# Shaping a Helical Minibinder Against a C2 Domain

The target was a C2 domain-containing protein from seed plants, possibly a single domain of it: MVHGKLEVLLVSAKGLEDTDFLNNMDPFVILTCRTQEQKSSVANGAGSEPEWNETFVFTVSDDTPQLHLKIMDSDLTNDDFVGEATIPLEAVFQEGSLPPAVHPVVKEEKYCGEVKLALTFTPAAETRHRPDDNEEGPPYSSWS

The starting design was an 82-residue minibinder: DKKKKKKKKEKRRRRYDSMADMLEERIEPFRYYRRKGSSYYYYYADQYRLLERFYQKESEETGAPNPRVEKRLAEFYNLLNQ

Folding the sequences together gives this model.
Amino acid sequence: MVHGKLEVLLVSAKGLEDTDFLNNMDPFVILTCRTQEQKSSVANGAGSEPEWNETFVFTVSDDTPQLHLKIMDSDLTNDDFVGEATIPLEAVFQEGSLPPAVHPVVKEEKYCGEVKLALTFTPAAETRHRPDDNEEGPPYSSWS
Amino acid sequence: DKKKKKKKKEKRRRRYDSMADMLEERIEPFRYYRRKGSSYYYYYADQYRLLERFYQKESEETGAPNPRVEKRLAEFYNLLNQ
């Protein structure tokens, strides 16, 4: 097992379903990796299109199966569940870094919008020989 | 009453647009990494399967299929079988 740091850049979400008909959501995200939990700031007044641009760091091993992401709506009385996403980690352990990508948000087996994040895994091992693969990520400009 | 129906239709349309956009955005990255021989393209294949499942569930429950989502699903399916 290789231990290291998983960096999660939580960028934004959009198309989130309102928790009630008033449409003034204040979304925040709870990220969970095994037993480790971290929370984003609240995107006050962002409604269905919050932007966070926040980085979270988890200490993980490369056999960690997934990152869980829960979106909550911060309310004066109670926080309401908006939806969740499960992001498999096998690819980031193999590739080292995954470019920003959009993931489906789900509530009660229904599609409830999307969330955008990027992943980077940095092994804790001292010296490593990596393949010299310095190509840029996929051409994101192919979709403007 | 009509306002509620209109809001539900608008929300469903936004979900379908989001699904179609996600599928479309994954086509070129999938081709790129597969052409390079990188296993990273499996990441996009897994997301395609997830979106297909959710679209099938949504369209069956509402009886409201979406030609744009279906077109993008078919495109990605063809890519997976190349």

The site lay mainly on the target's strand residues Val102, His103, Pro104, Val106 and Tyr111, bordered by Leu98, Gln94 and several glutamates. The binder met it with helix 1, helix 2 and the loop between them. All structures and outcomes described here were predicted by computation, and none was measured. Each variant carried one mutation and was compared with the incumbent, the best design up to that point.

## 1. Tyr43Ile

Tyr43, on binder helix 2, lay against the target's His103 and hydrogen-bonded to it. With isoleucine there, the modelled interface was about as good as before. The new side chain only grazed the target's Pro88 and Ala91, so the His103 interaction appeared dispensable.

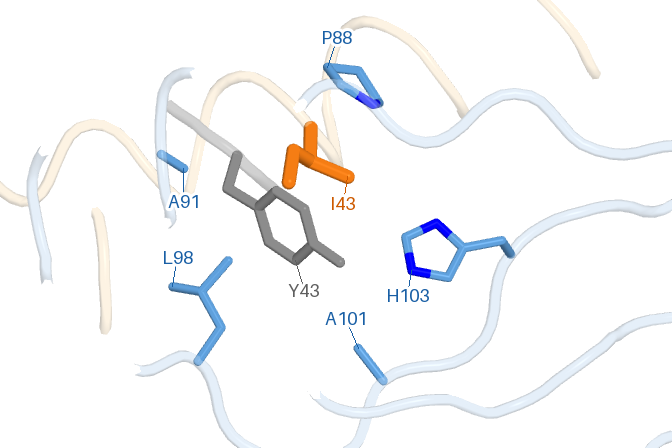
Tyr43Ile beside the target's Pro88, Ala91 and His103, with the old side chain gray, the new one orange and target residues blue. Here and below, any dashes link polar atoms that lie close in one sampled model; the text goes by what most predictions agree on, which may be fewer bonds.

## 2. Asp21Gln

Asp21, on binder helix 1, had no lasting contact with the target. Glutamine left the modelled interface essentially unchanged. It brushed the target's Lys14, probably too lightly to matter.

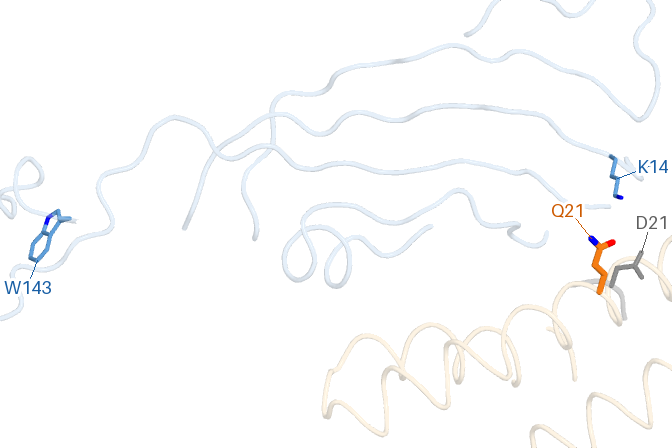
Asp21Gln with the target's Lys14 and Trp143.

## 3. Lys57Glu

Lys57, on binder helix 2, formed a salt bridge with the target's Glu109. Reversing its charge made little difference to the modelled interface. Two negative groups now sat close together, but water may have screened them, as it often does at an interface's edge.

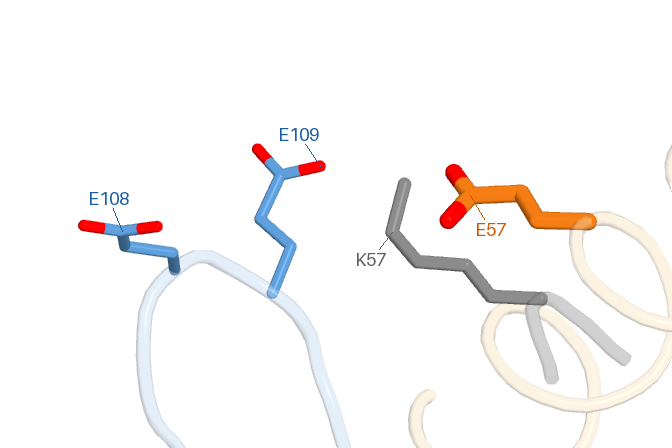
Lys57Glu with the target's Glu108 and Glu109.

## 4. Phe54Tyr

Phe54, on binder helix 2, rested against the target's Val106 and Tyr111. The modelled interface held level when the ring gained a hydroxyl. Tyrosine kept Val106 and exchanged Tyr111 for Glu109, apparently an even trade.

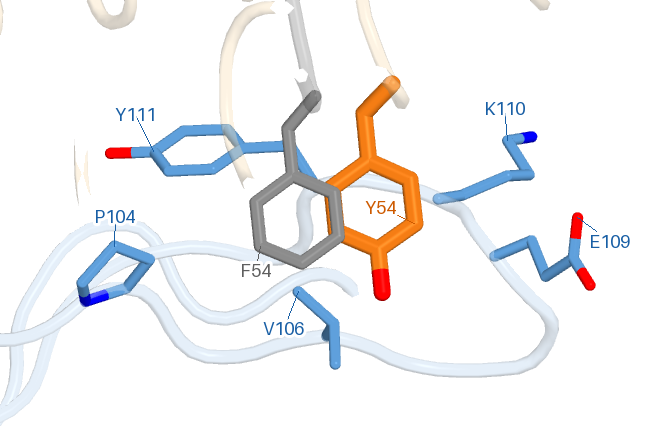
Phe54Tyr with the target's Val106, Glu109 and Tyr111.

## 5. Arg15Pro

Arg15, on binder helix 1, made a salt bridge with the target's Glu17. On substitution with proline, the modelled interface deteriorated. Pro15 merely skimmed the target's Tyr111, and the binder's Ser18 lost its hydrogen bond to that residue. Proline lacks a backbone amide hydrogen, so it may have distorted the helix besides removing the salt bridge.

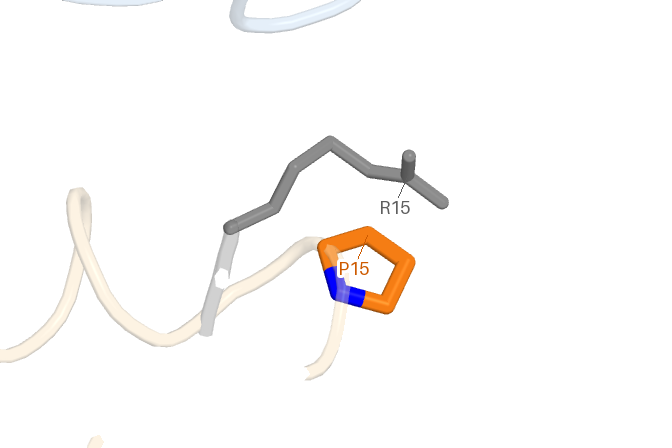
Arg15Pro, with the old binder overlaid on the new pose and no target residue near enough to draw.

## 6. Tyr32Asp

Tyr32, on binder helix 1, made no persistent target contact. The modelled interface was largely indifferent to aspartate. The new residue also stayed clear of the target, which probably explained the tolerance.

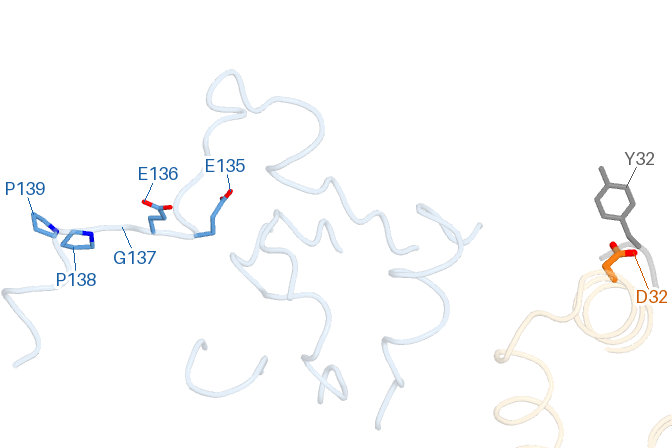
Tyr32Asp with the target's Glu135 to Pro139.

## 7. Tyr43Trp

Here the binder's Tyr43, partner of the target's His103, became tryptophan. The modelled interface deteriorated sharply, and the binder could no longer be placed reliably. No new contacts could therefore be trusted. Since the smaller isoleucine had been tolerated, excess bulk was a plausible cause.

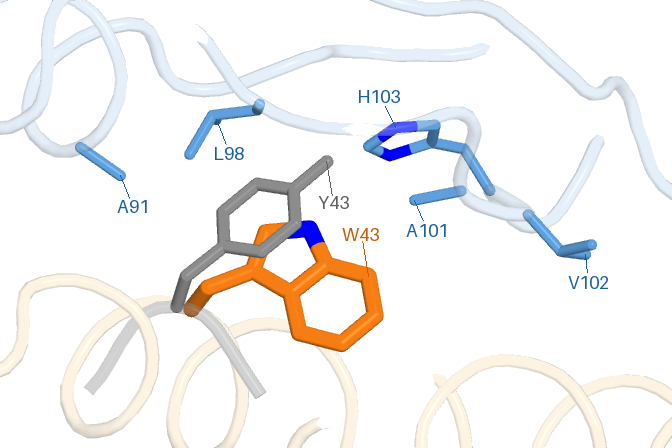
Tyr43Trp with the target's Ala91, Leu98 and His103.

## 8. Glu25Ile

Glu25, on binder helix 1, had only slight contact with the target's Val102. Isoleucine brought no appreciable change in the modelled interface. Its contact with Val102 was equally faint, suggesting that little of the added hydrophobic surface was buried.

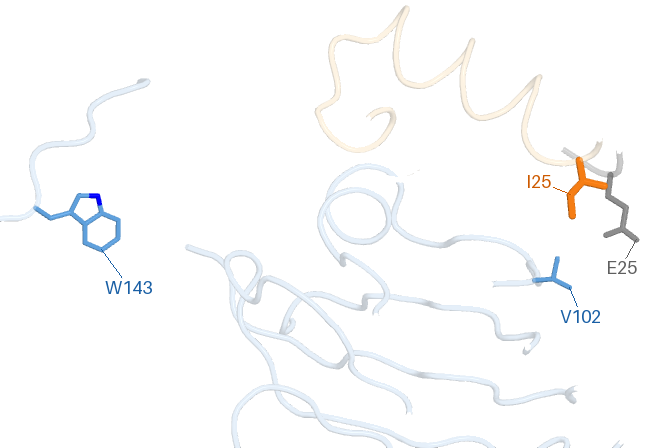
Glu25Ile with the target's Val102 and Trp143.

## 9. Ser18Arg

Ser18, on binder helix 1, sat against the target's Tyr111 and hydrogen-bonded to both Tyr111 and Glu114. With arginine, the modelled interface stayed much the same. The longer side chain lay along the target's Gly15 and Tyr111, perhaps offsetting the lost hydrogen bonds and its nearness to the positively charged Lys14.

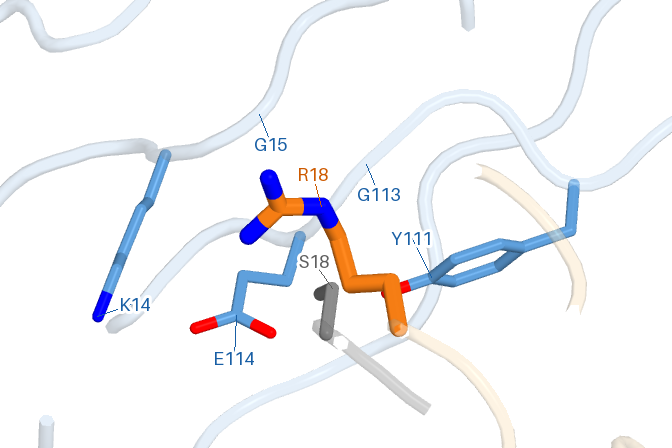
Ser18Arg with the target's Lys14, Gly15, Tyr111 and Glu114.

## 10. Phe54Leu

The binder's Phe54, lying against the target's Val106 and Tyr111, was replaced by leucine. The modelled interface improved, and this variant became the incumbent. Leucine kept both partners and also met the target's Glu109 and Lys110. As tyrosine had brought no gain, a compact, branched side chain seemed to fit this surface better than a flat ring.

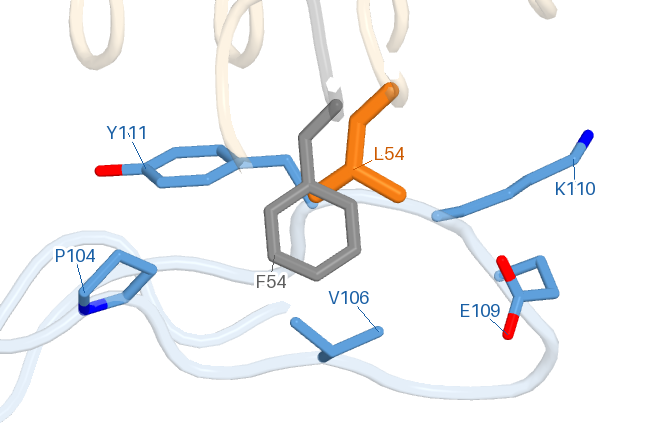
Phe54Leu with the target's Val106, Glu109, Lys110 and Tyr111.

## 11. Leu50Val

Leu50, on binder helix 2, leaned on the target's Pro104. Shortening it to valine made the modelled interface deteriorate. Val50 had no consistent target contact, presumably because it could not reach the proline ring.

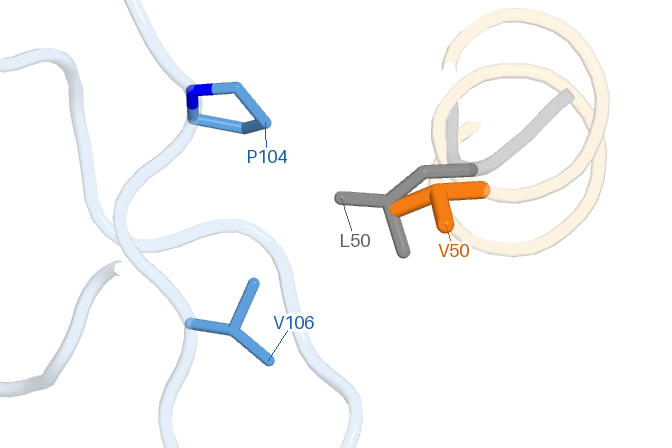
Leu50Val with the target's Pro104 and Val106.

## 12. Leu50Phe

The same binder leucine, in contact with the target's Pro104, was enlarged to phenylalanine. The modelled interface deteriorated, although the ring touched both Pro104 and Val106. Contacts alone did not explain this. Together with the valine result, it suggested that the position needed leucine's particular size and shape.

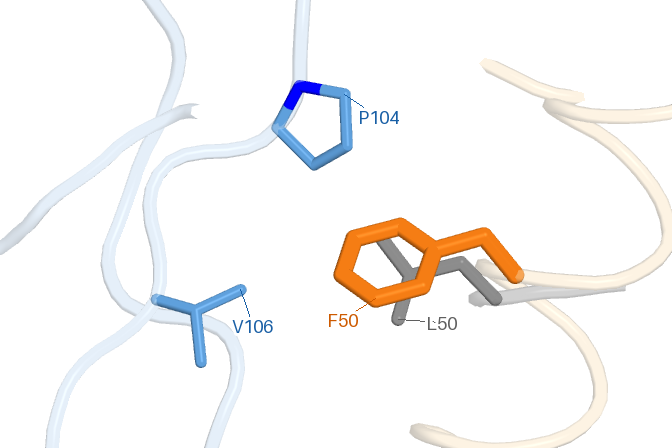
Leu50Phe with the target's Pro104 and Val106.

## 13. Tyr40Lys

Tyr40, near the start of binder helix 2, covered the target's Ala91 and Leu98. Lysine caused the modelled interface to deteriorate. It lay against the target's Glu90, Ala91 and Gln94 and hydrogen-bonded to Gln94, but left Leu98. Farther along the helix, Leu51 lost the target's Tyr111 and Leu54 lost Glu109. The polar gain probably could not replace the ring's hydrophobic anchoring.

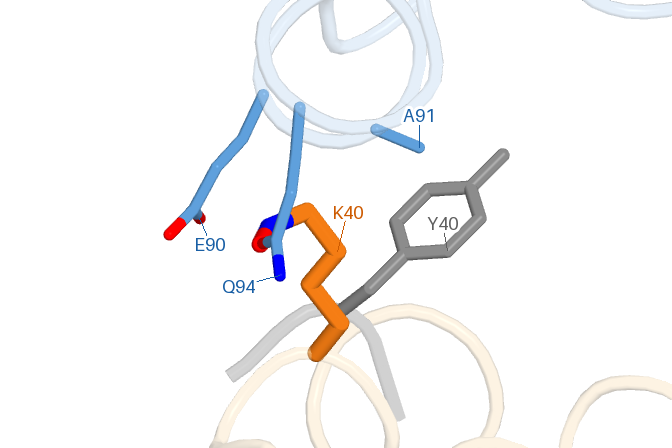
Tyr40Lys with the target's Glu90, Ala91 and Gln94, the old binder overlaid on the new pose.

## 14. Arg53His

Arg53, on binder helix 2, made glancing contact with the target's Glu109. Histidine neither improved nor harmed the modelled interface noticeably. It met Glu109 just as lightly, consistent with a peripheral role.

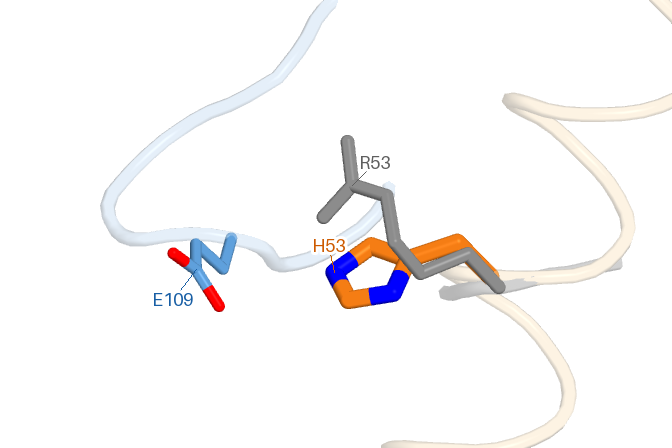
Arg53His with the target's Glu109.

## 15. Arg26Asn

Arg26, on binder helix 1, hydrogen-bonded to the backbone of the target's Val102. With asparagine, the modelled interface improved greatly, and the variant became the incumbent, carrying Leu54 forward.

Asn26 itself scarcely reached Val102. Elsewhere, the binder's Ser18 gained a backbone hydrogen bond to the target's Tyr111, while Glu25 came near the similarly charged Glu114. The binder's Leu51 lost Pro104, and Leu54 lost Lys110. Removing the long arginine may have let helix 1 settle better, but these mixed changes did not account for so large a gain.

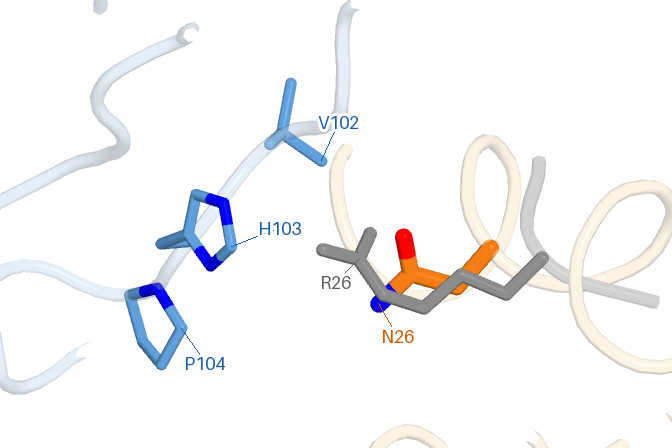
Arg26Asn with the target's Val102, His103 and Pro104.

## 16. Arg14His

Arg14, on binder helix 1, had no regular partner on the target. The modelled interface remained comparable with histidine, which likewise found none. The binder's Lys11 gained contact with the target's Phe21, without evident benefit.

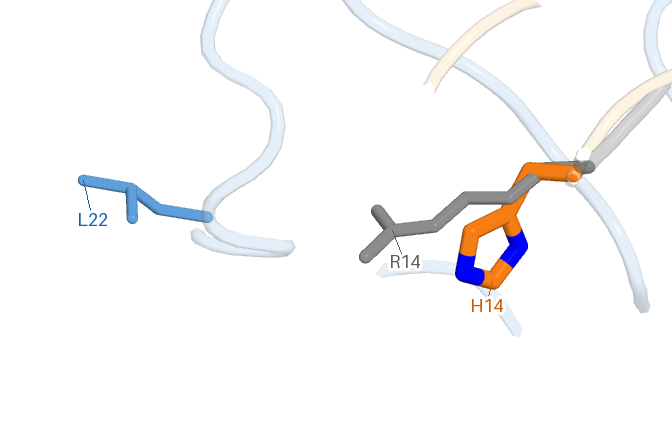
Arg14His with the target's Leu22.

## 17. Met22Lys

Met22, on binder helix 1, nestled among the target's Val102, His103, Pro104 and Tyr111. The modelled interface deteriorated when it became lysine. That packing gave way to a hydrogen bond with the Val102 backbone. Although the binder's Leu50 gained Val106, Ser18 lost its hydrogen bonds to Tyr111 and Lys7 left Phe21. A charged tip was probably a poor substitute for methionine on this largely nonpolar patch.

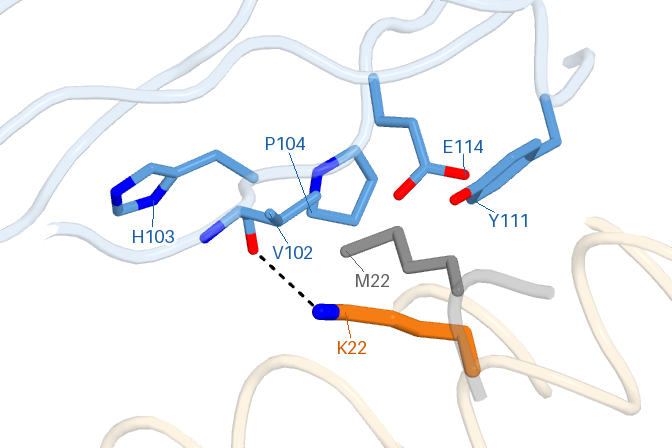
Met22Lys with the target's Val102, His103, Pro104 and Tyr111.

## 18. Met19Lys

Met19, on binder helix 1, pressed against the target's Tyr111. Lysine brought a severe deterioration of the modelled interface. It still touched Tyr111, but the binder moved on the target: its Lys7 left Phe21, and its Arg15 drew away from Lys110. The cost of burying a charge beside the aromatic ring may have driven the displacement.

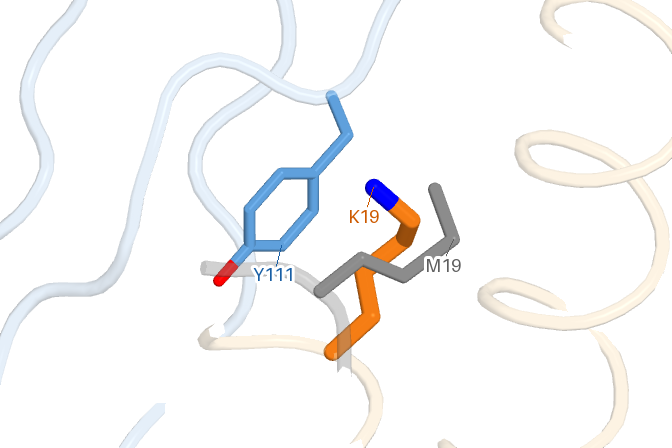
Met19Lys with the target's Tyr111.

## The resulting design

The best design was variant 15, combining Phe54Leu and Arg26Asn. Its modelled interface was greatly improved over the start and was predicted with confidence.

Its sequence was: DKKKKKKKKEKRRRRYDSMADMLEENIEPFRYYRRKGSSYYYYYADQYRLLERLYQKESEETGAPNPRVEKRLAEFYNLLNQ

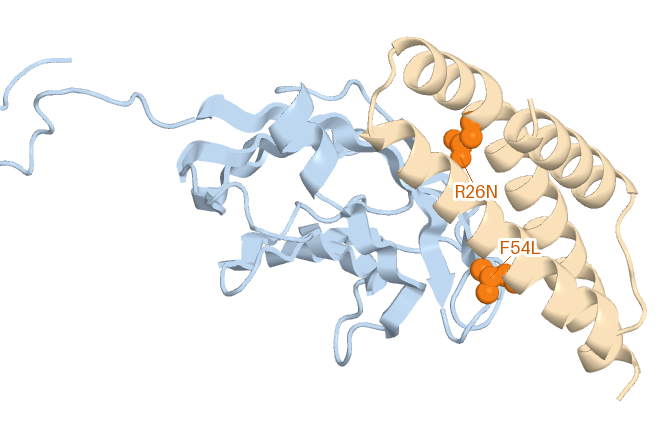
The final complex, with the target pale blue, the binder pale orange and the side chains that differ from the start as orange spheres.

## What the target wants

The predictions favored well-fitted hydrophobic side chains over the target's Val102 to Tyr111 surface. On the binder, this meant methionine at 19 against Tyr111, methionine at 22 across Val102, His103, Pro104 and Tyr111, leucine at 50 on Pro104, and leucine at 54 on Val106 and Tyr111. Tyr40 covered a second patch at the target's Ala91 and Leu98.

Among the binder's polar residues, the short asparagine was strongly preferred to arginine at 26, and Arg15, paired with the target's Glu17, was preferred to proline. Binder positions 14, 18, 21, 25, 32, 53 and 57 tolerated the substitutions tried, and 43 accepted isoleucine.

The predictions argued against lysine at 19, 22 or 40, proline at 15, tryptophan at 43, and either shrinking or enlarging Leu50. Overall, they favored shape and nonpolar fit over an added hydrogen bond or extra bulk.